Side-chain substitutions in a minibinder against a Nudix hydrolase domain-containing protein

A surface that sets an exposed, partly nonpolar loop beside a cluster of glutamates poses a double chemical problem: a binder must fit against the loop while accommodating carboxylates that are costly to remove from water. The site examined here, on a Nudix hydrolase domain-containing protein, was of this kind. All structures and binding outcomes below came from computational prediction, and none was measured experimentally.

Target sequence: MSDMTIPPSTHGAMAIITNGAGRYLMHLRDDIPGIAWPGHWSTLGGGCEEGEAPREAIVRELQEEAGLTVEGLTEFCDAPDVNGSGQYLTFFSAIWEGDPRALTLTEGQELDWVAPERWDALLIPGFVLEILHRHRTTTS

Starting minibinder sequence, 86 residues: QPMSEEYREEVERRIERAERLYQAIRERMIRQGSKALPRFERESEAILEALREQAREGSPREKAERYFRVFRRRLKKRLRRLERAQ

A model of the two together, with the target as the first chain:
Amino acid sequence: MSDMTIPPSTHGAMAIITNGAGRYLMHLRDDIPGIAWPGHWSTLGGGCEEGEAPREAIVRELQEEAGLTVEGLTEFCDAPDVNGSGQYLTFFSAIWEGDPRALTLTEGQELDWVAPERWDALLIPGFVLEILHRHRTTTS
Amino acid sequence: QPMSEEYREEVERRIERAERLYQAIRERMIRQGSKALPRFERESEAILEALREQAREGSPREKAERYFRVFRRRLKKRLRRLERAQ
Repeated sequence: MSDMTIPPSTHGAMAIITNGAGRYLMHLRDDIPGIAWPGHWSTLGGGCEEGEAPREAIVRELQEEAGLTVEGLTEFCDAPDVNGSGQYLTFFSAIWEGDPRALTLTEGQELDWVAPERWDALLIPGFVLEILHRHRTTTS
Repeated sequence: QPMSEEYREEVERRIERAERLYQAIRERMIRQGSKALPRFERESEAILEALREQAREGSPREKAERYFRVFRRRLKKRLRRLERAQ
């Protein structure tokens, strides 16, 4: 018990996935009470399990939620989800050219390619939308 | 006069089954010292309360089915994670 490990705030990981047409892989979250950001469009992701680094978490979450394996996940930024999950999130970036409708989605309502021009018509958590805009301007 | 008596009884039975699964998973998380426990409890108990409210109000079958489907998926996901952590 002499370990000076500080109890962490919960940590999580999110994936900003784009294709060659400049579209973003967006996930419509379940619309039920009690979960973070119900009914919002966001990116795939989730919380880290015990002993799991954010990179390990995002690889696992993509597999669990959509059966999706992507290569080249690169750290993009970190941000706290103060008004939702309460987690500190690491956002990763990757390119994937597949069809999300061919995947088996196990969590959430929908997974689709979304052009940035449509973001203003979607209900997206404010901090996520800010990060998506930043990503778009830095990665073109 | 309750038009949805059979439906209400069905929903109540399903709530009981879902709560038993929730409690079993919760007990395992406690034994393992899972850091995800507080959020899992809050989310799960909110969903169960919403289902109980739907049973009392006689909500449309489609809404209850959606909540049960989502809840079952979330419980199974947690259980698989607990099994992997062994």

In the starting model, the binder's second helix (E43, I47) and third helix (R66, Y67, V70, R74) met the target loop running from D30 to I35. Farther along the third helix, K77, R78, R81 and R84 faced the target's glutamates. Each mutant was made from, and compared with, the best design so far. Substitutions were carried forward only where stated.

The first mutant combined R39->V and K77->Q. Binder R39 had rested against target S85, and K77 had formed salt bridges with target E61, E65 and E107. Predicted affinity fell. Valine scarcely reached S85, and glutamine kept only a hydrogen bond to E107. Removing a positive charge from among the carboxylates was a plausible cause, although the two changes were not separated.

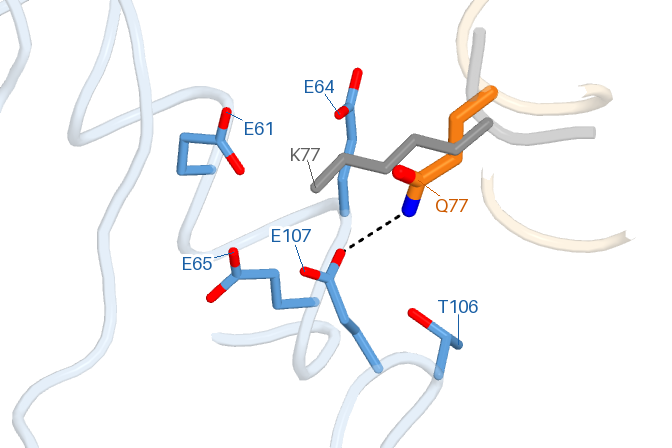
Binder K77->Q with target E61, E64, E65 and E107, showing the old side chain in gray, the new one in orange and target residues in blue. In every panel, a dashed line is a polar contact in that particular model; the description keeps to bonds found in a majority of the models.

E43->P and R81->V were introduced together. Binder E43 had lain against target G34 and I35, while R81 had paired with target E49, E61 and E64, close to the like-charged R60. The calculation disfavored this mutant. Proline preserved the loop contacts and binder R39 gained a hydrogen bond to the target C48 backbone, but valine merely touched E49. Lost salt bridges or helix strain from proline could have been responsible.

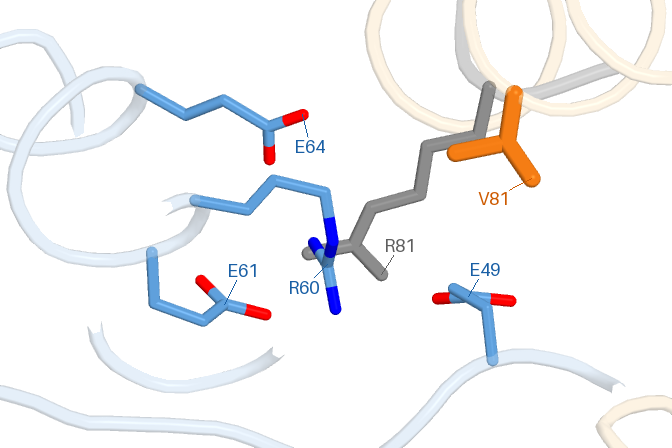
Binder R81->V with target E49, R60, E61 and E64.

R39->H and E43->Q replaced the binder residues contacting target S85 and target G34 and I35, respectively. The pair was predicted to be deleterious. Histidine made no lasting contact, whereas glutamine packed as glutamate had. The shorter reach at position 39 may have mattered, as may the loss of charge at either position.

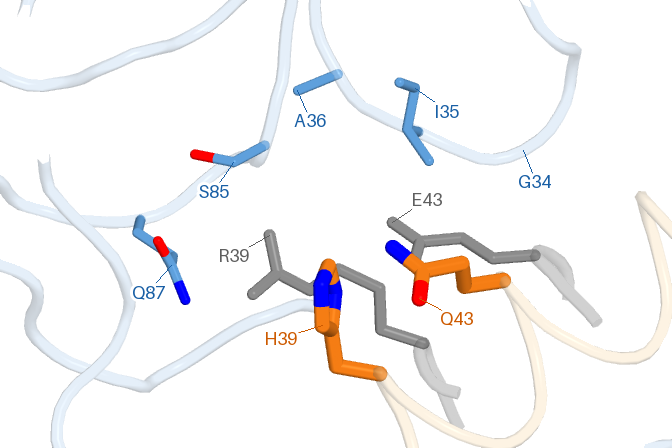
Binder E43->Q and R39->H with target G34, I35, A36, S85 and Q87.

E43->D alone shortened the binder side chain lying across target G34 and I35. Predicted affinity was lower. Aspartate still met G34 but no longer reached I35. Because the charge was unchanged, length probably mattered, perhaps along with aspartate's weaker preference for helices.

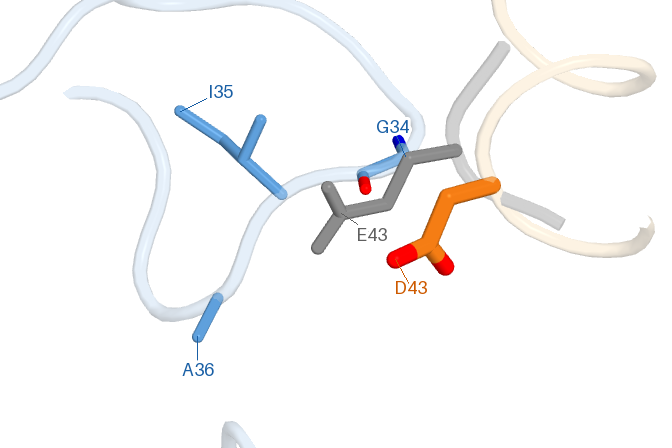
Binder E43->D with target G34, I35 and A36.

G33->R, in a binder loop, was paired with A46->I in the second helix. Glycine had only grazed target E50, and alanine had done the same at target P33 and G34. Predicted affinity rose, and both substitutions were carried forward. Isoleucine settled against P33 and G34, while arginine remained at the fringe of E50. Added nonpolar packing was a likely benefit, though arginine's attraction to the acidic surface could also have contributed.

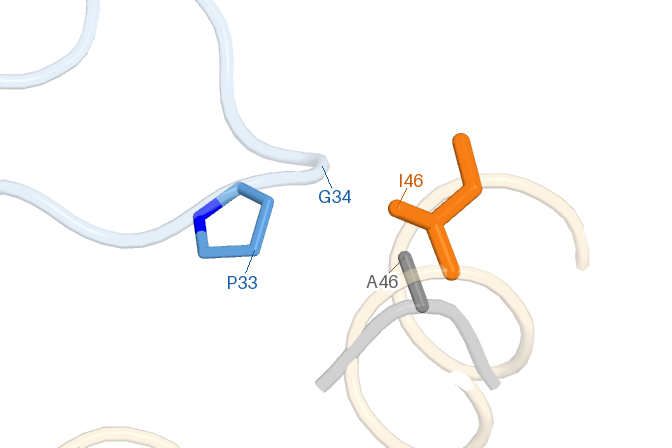
Binder A46->I with target P33 and G34.

V11->A and Q54->L altered positions in the binder's first and second helices, neither in regular contact with the target. The combination was predicted to be advantageous and was retained. The new residues made no regular contact either, so the interface offered no explanation.

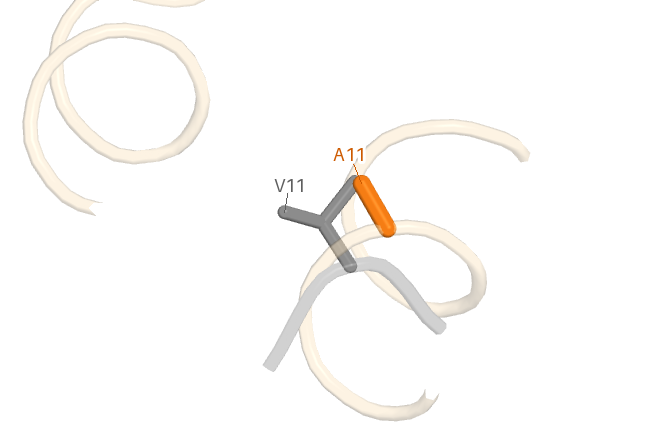
Binder V11->A, with no target residue near enough to be drawn.

E43->D was then made in this updated background, where binder glutamate still contacted target G34 and I35. It was again predicted to be damaging. Aspartate lost I35 as before, supporting the inference that the extra methylene of glutamate was useful.

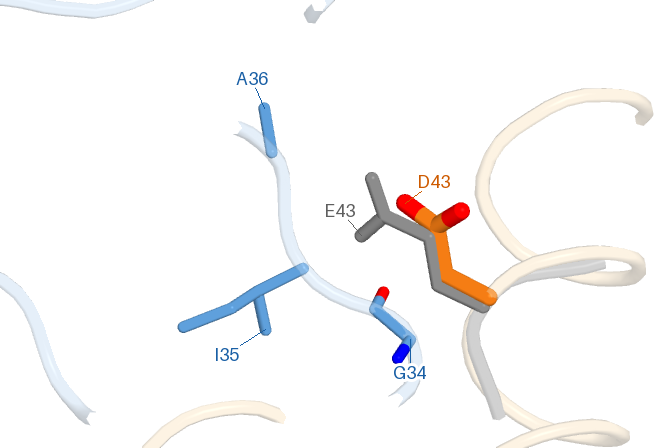
Binder E43->D beside target loop residues G34, I35 and A36.

R39->E reversed the binder's charge beside target S85, and A50->L enlarged a residue that had just brushed target P33. Predicted affinity fell sharply. Glutamate made only glancing contact with target S85 and Q87. Leucine packed against target I32 and P33, but binder I46 lost its hold on P33. The leucine may have displaced its neighbor, and a new negative charge may have suited this acidic target poorly.

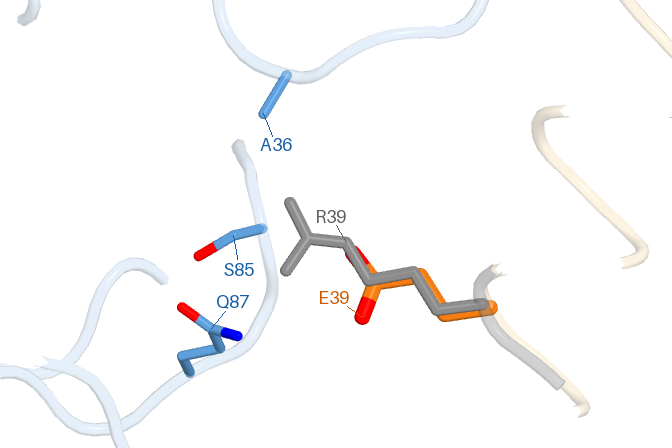
Binder R39->E with target A36, S85 and Q87.

Y67->L and V70->Y moved an aromatic ring about one turn along the binder's third helix. Y67 had covered target I32 and P33, and V70 had sat against target D30 and I32. The mutant was predicted to be strongly deleterious. The complex could not be modelled reliably, so no new contacts could be assigned. Crowding at position 70 and loss of the ring at 67 were both possible causes.

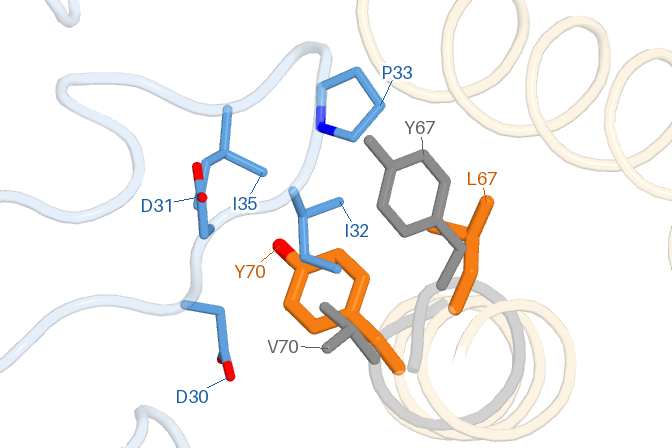
Binder V70->Y and Y67->L with target D30, D31, I32, P33 and I35.

K35->Y accompanied I47->G. Binder K35 had leaned on target E50 and hydrogen-bonded to it through its own backbone, and I47 had contacted target I32. Predicted affinity was lower. Tyrosine kept the E50 interactions and added hydrogen bonds to the backbone of target C48 and E49. Glycine, however, lost I32, and binder R39 and R66 lost their contacts with target S85 and D31. Removing a nonpolar side chain and loosening the helix probably outweighed any gain.

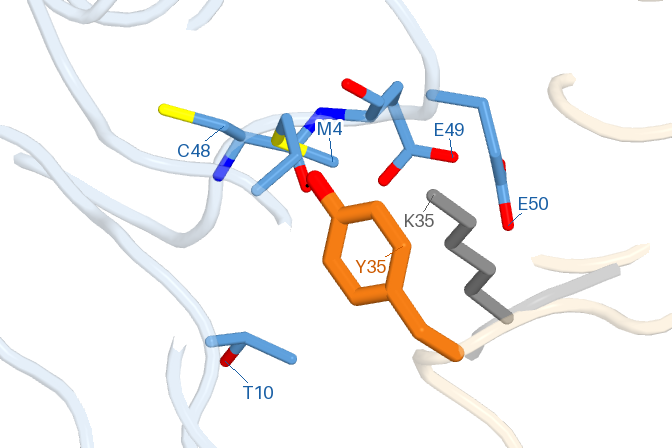
Binder K35->Y with target M4, T10, C48, E49 and E50.

E43->L put a hydrocarbon side chain where binder glutamate had met target G34 and I35. The calculation strongly disfavored it. Leucine touched only G34, and the salt bridge from binder R78 to target E49 disappeared. Greater hydrophobicity apparently could not replace the reach or polarity of glutamate.

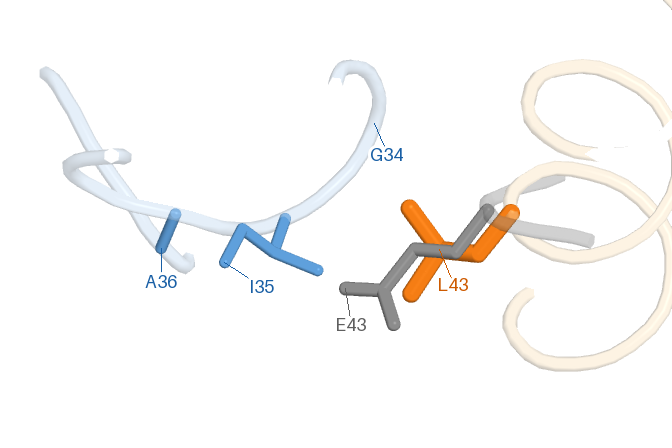
Binder E43->L with target G34, I35 and A36.

R78->N replaced the binder arginine that had paired with target E49. The substitution was predicted to be neutral and was not carried forward. Asparagine made no persistent contact, binder R81 lost its bridge to target E64, and binder K35 no longer packed against target E50. Binder R84, however, formed a salt bridge with E49 while lying near target R60, which may have compensated.

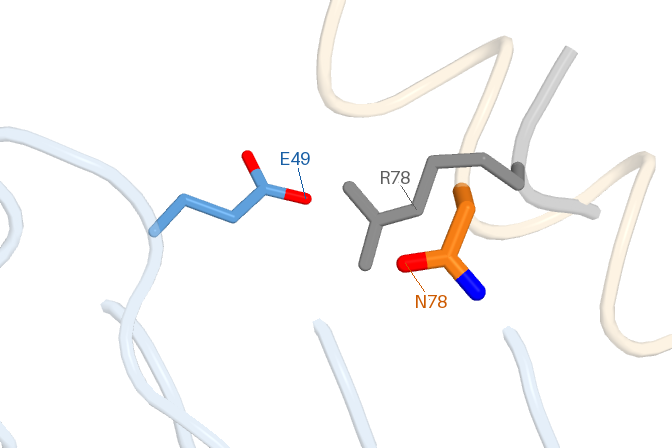
Binder R78->N with target E49.

R33->G restored the original loop glycine, alongside A50->V. The outgoing binder residues had lightly touched target E50 and P33, respectively. Predicted affinity fell. Glycine stayed marginal and valine packed against P33, but binder R66 lost its hydrogen bond to the target D31 backbone. Extra bulk may have shifted the fit, or the arginine's charge may have been missed.

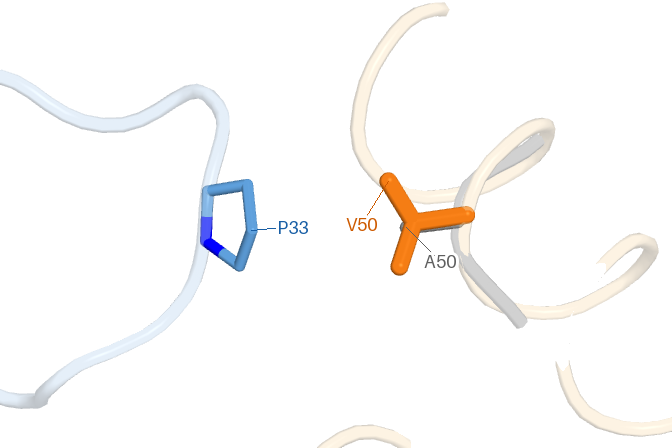
Binder A50->V with target P33.

R33->H was combined with Y67->M. Binder R33 had skirted target E50, and Y67 had rested on target I32 and P33. Together they were predicted to be damaging. Histidine had no consistent partner, and although methionine kept the tyrosine's contacts, the bond from binder R66 to target D31 was again lost. A flexible chain may have supported this region less well than a ring, but its effect was not isolated.

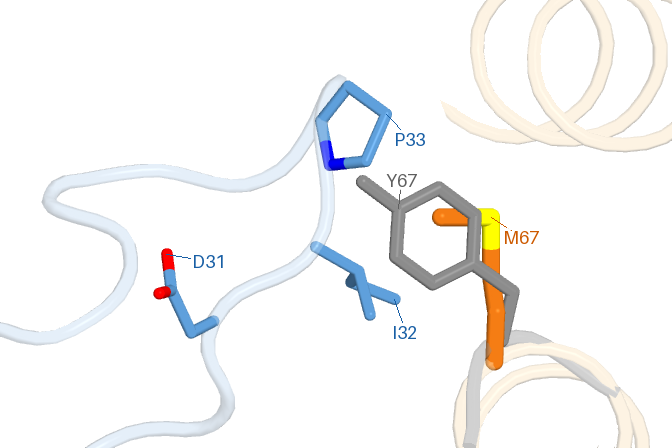
Binder Y67->M with target D31, I32 and P33.

I47->V trimmed one carbon from the binder side chain resting on target I32. Predicted affinity was lower. Valine only skimmed target I32 and P33, suggesting that the full length of isoleucine was needed to close the gap.

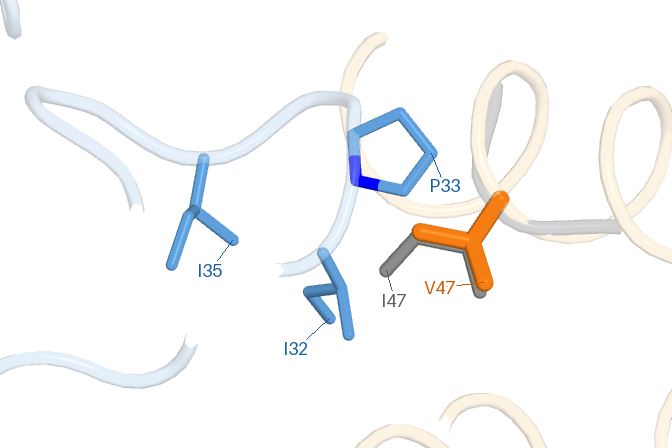
Binder I47->V with target I32, P33 and I35.

A36->N placed an amide near the start of the binder's second helix, where alanine had made marginal contact with target E50. It was predicted to be beneficial, and this mutant became the best design so far. Asparagine formed a hydrogen bond to the target C48 backbone, a likely source of the gain, since a methyl side chain cannot make such a bond.

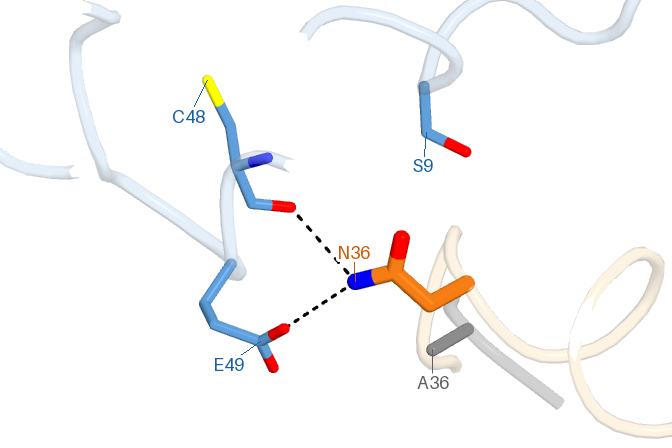
Binder A36->N with target S9, C48 and E49.

I46->L and R78->N changed the binder residues that had packed against target P33 and G34 and bridged to target E49. Predicted affinity was much lower. Leucine retained only G34, and N78 had no steady partner. Binder R84 again took over E49, but binder N36 lost target C48 and binder R81 lost target E64. The earlier neutral result for R78->N cast suspicion on leucine's different branching, although that result predated N36 and the substitutions may have interacted.

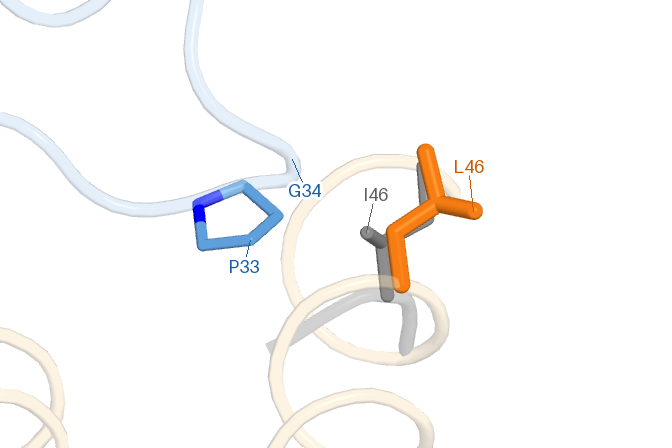
Binder I46->L with target P33 and G34.

R39->Y and V70->N replaced the binder arginine at target S85 and the valine at target D30 and I32. This pair was strongly disfavored by the calculation. Tyrosine contacted target T10 instead, while asparagine kept the valine's neighbors. Binder I47 lost target I32, and binder K77 lost its bridge to target E61. A polar amide against I32 or a ring at position 39 could have disturbed the wider interface.

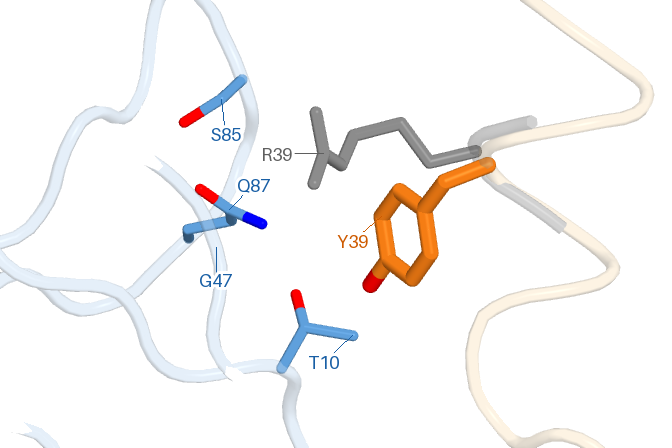
Binder R39->Y with target T10, G47, S85 and Q87.

The best design overall carried V11->A, G33->R, A36->N, A46->I and Q54->L. Its predicted affinity was much higher than that of the starting design, and its interface was modelled with confidence.

Final minibinder sequence: QPMSEEYREEAERRIERAERLYQAIRERMIRQRSKNLPRFERESEIILEALRELAREGSPREKAERYFRVFRRRLKKRLRRLERAQ

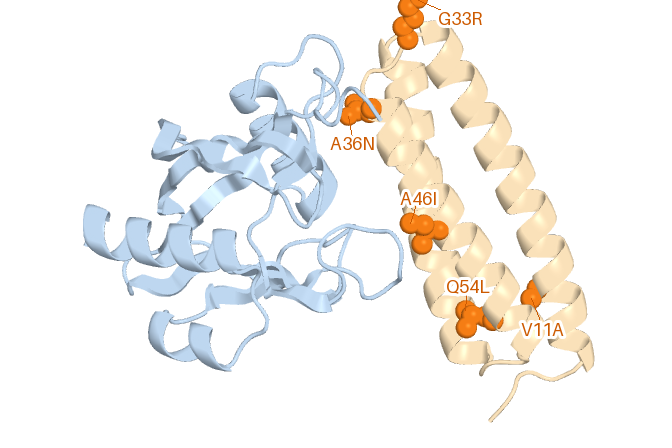
The whole final complex, with the target in pale blue, the binder in pale orange and side chains that differ from the start as orange spheres.

Taken together, the predictions favored a closely fitted, largely nonpolar surface around target I32 and P33: isoleucine at binder positions 46 and 47, alanine at 50, tyrosine at 67 and valine at 70. Flanking it, binder R66 bonded to the target D31 backbone, R74 lay against target I35, and glutamate was preferred at 43. The evidence was most direct for I47 and E43, which were varied alone.

Elsewhere, the calculation favored asparagine at binder position 36, bonded to the target C48 backbone, next to the backbone bonds from K35 to target S9 and E50. The favored designs also kept long, positive side chains: R39 at target S85, K77 among target E61, E65 and E107, and R81 among target E49, E61 and E64. These preferences rested on paired substitutions, while replacing R78 alone was predicted to be tolerated. The predictions argued against shortening binder residues 43 or 47 or placing leucine at 43 and, less directly, against enlarging 50, altering the branching at 46, replacing R39, Y67 or V70, and neutralizing K77 or R81.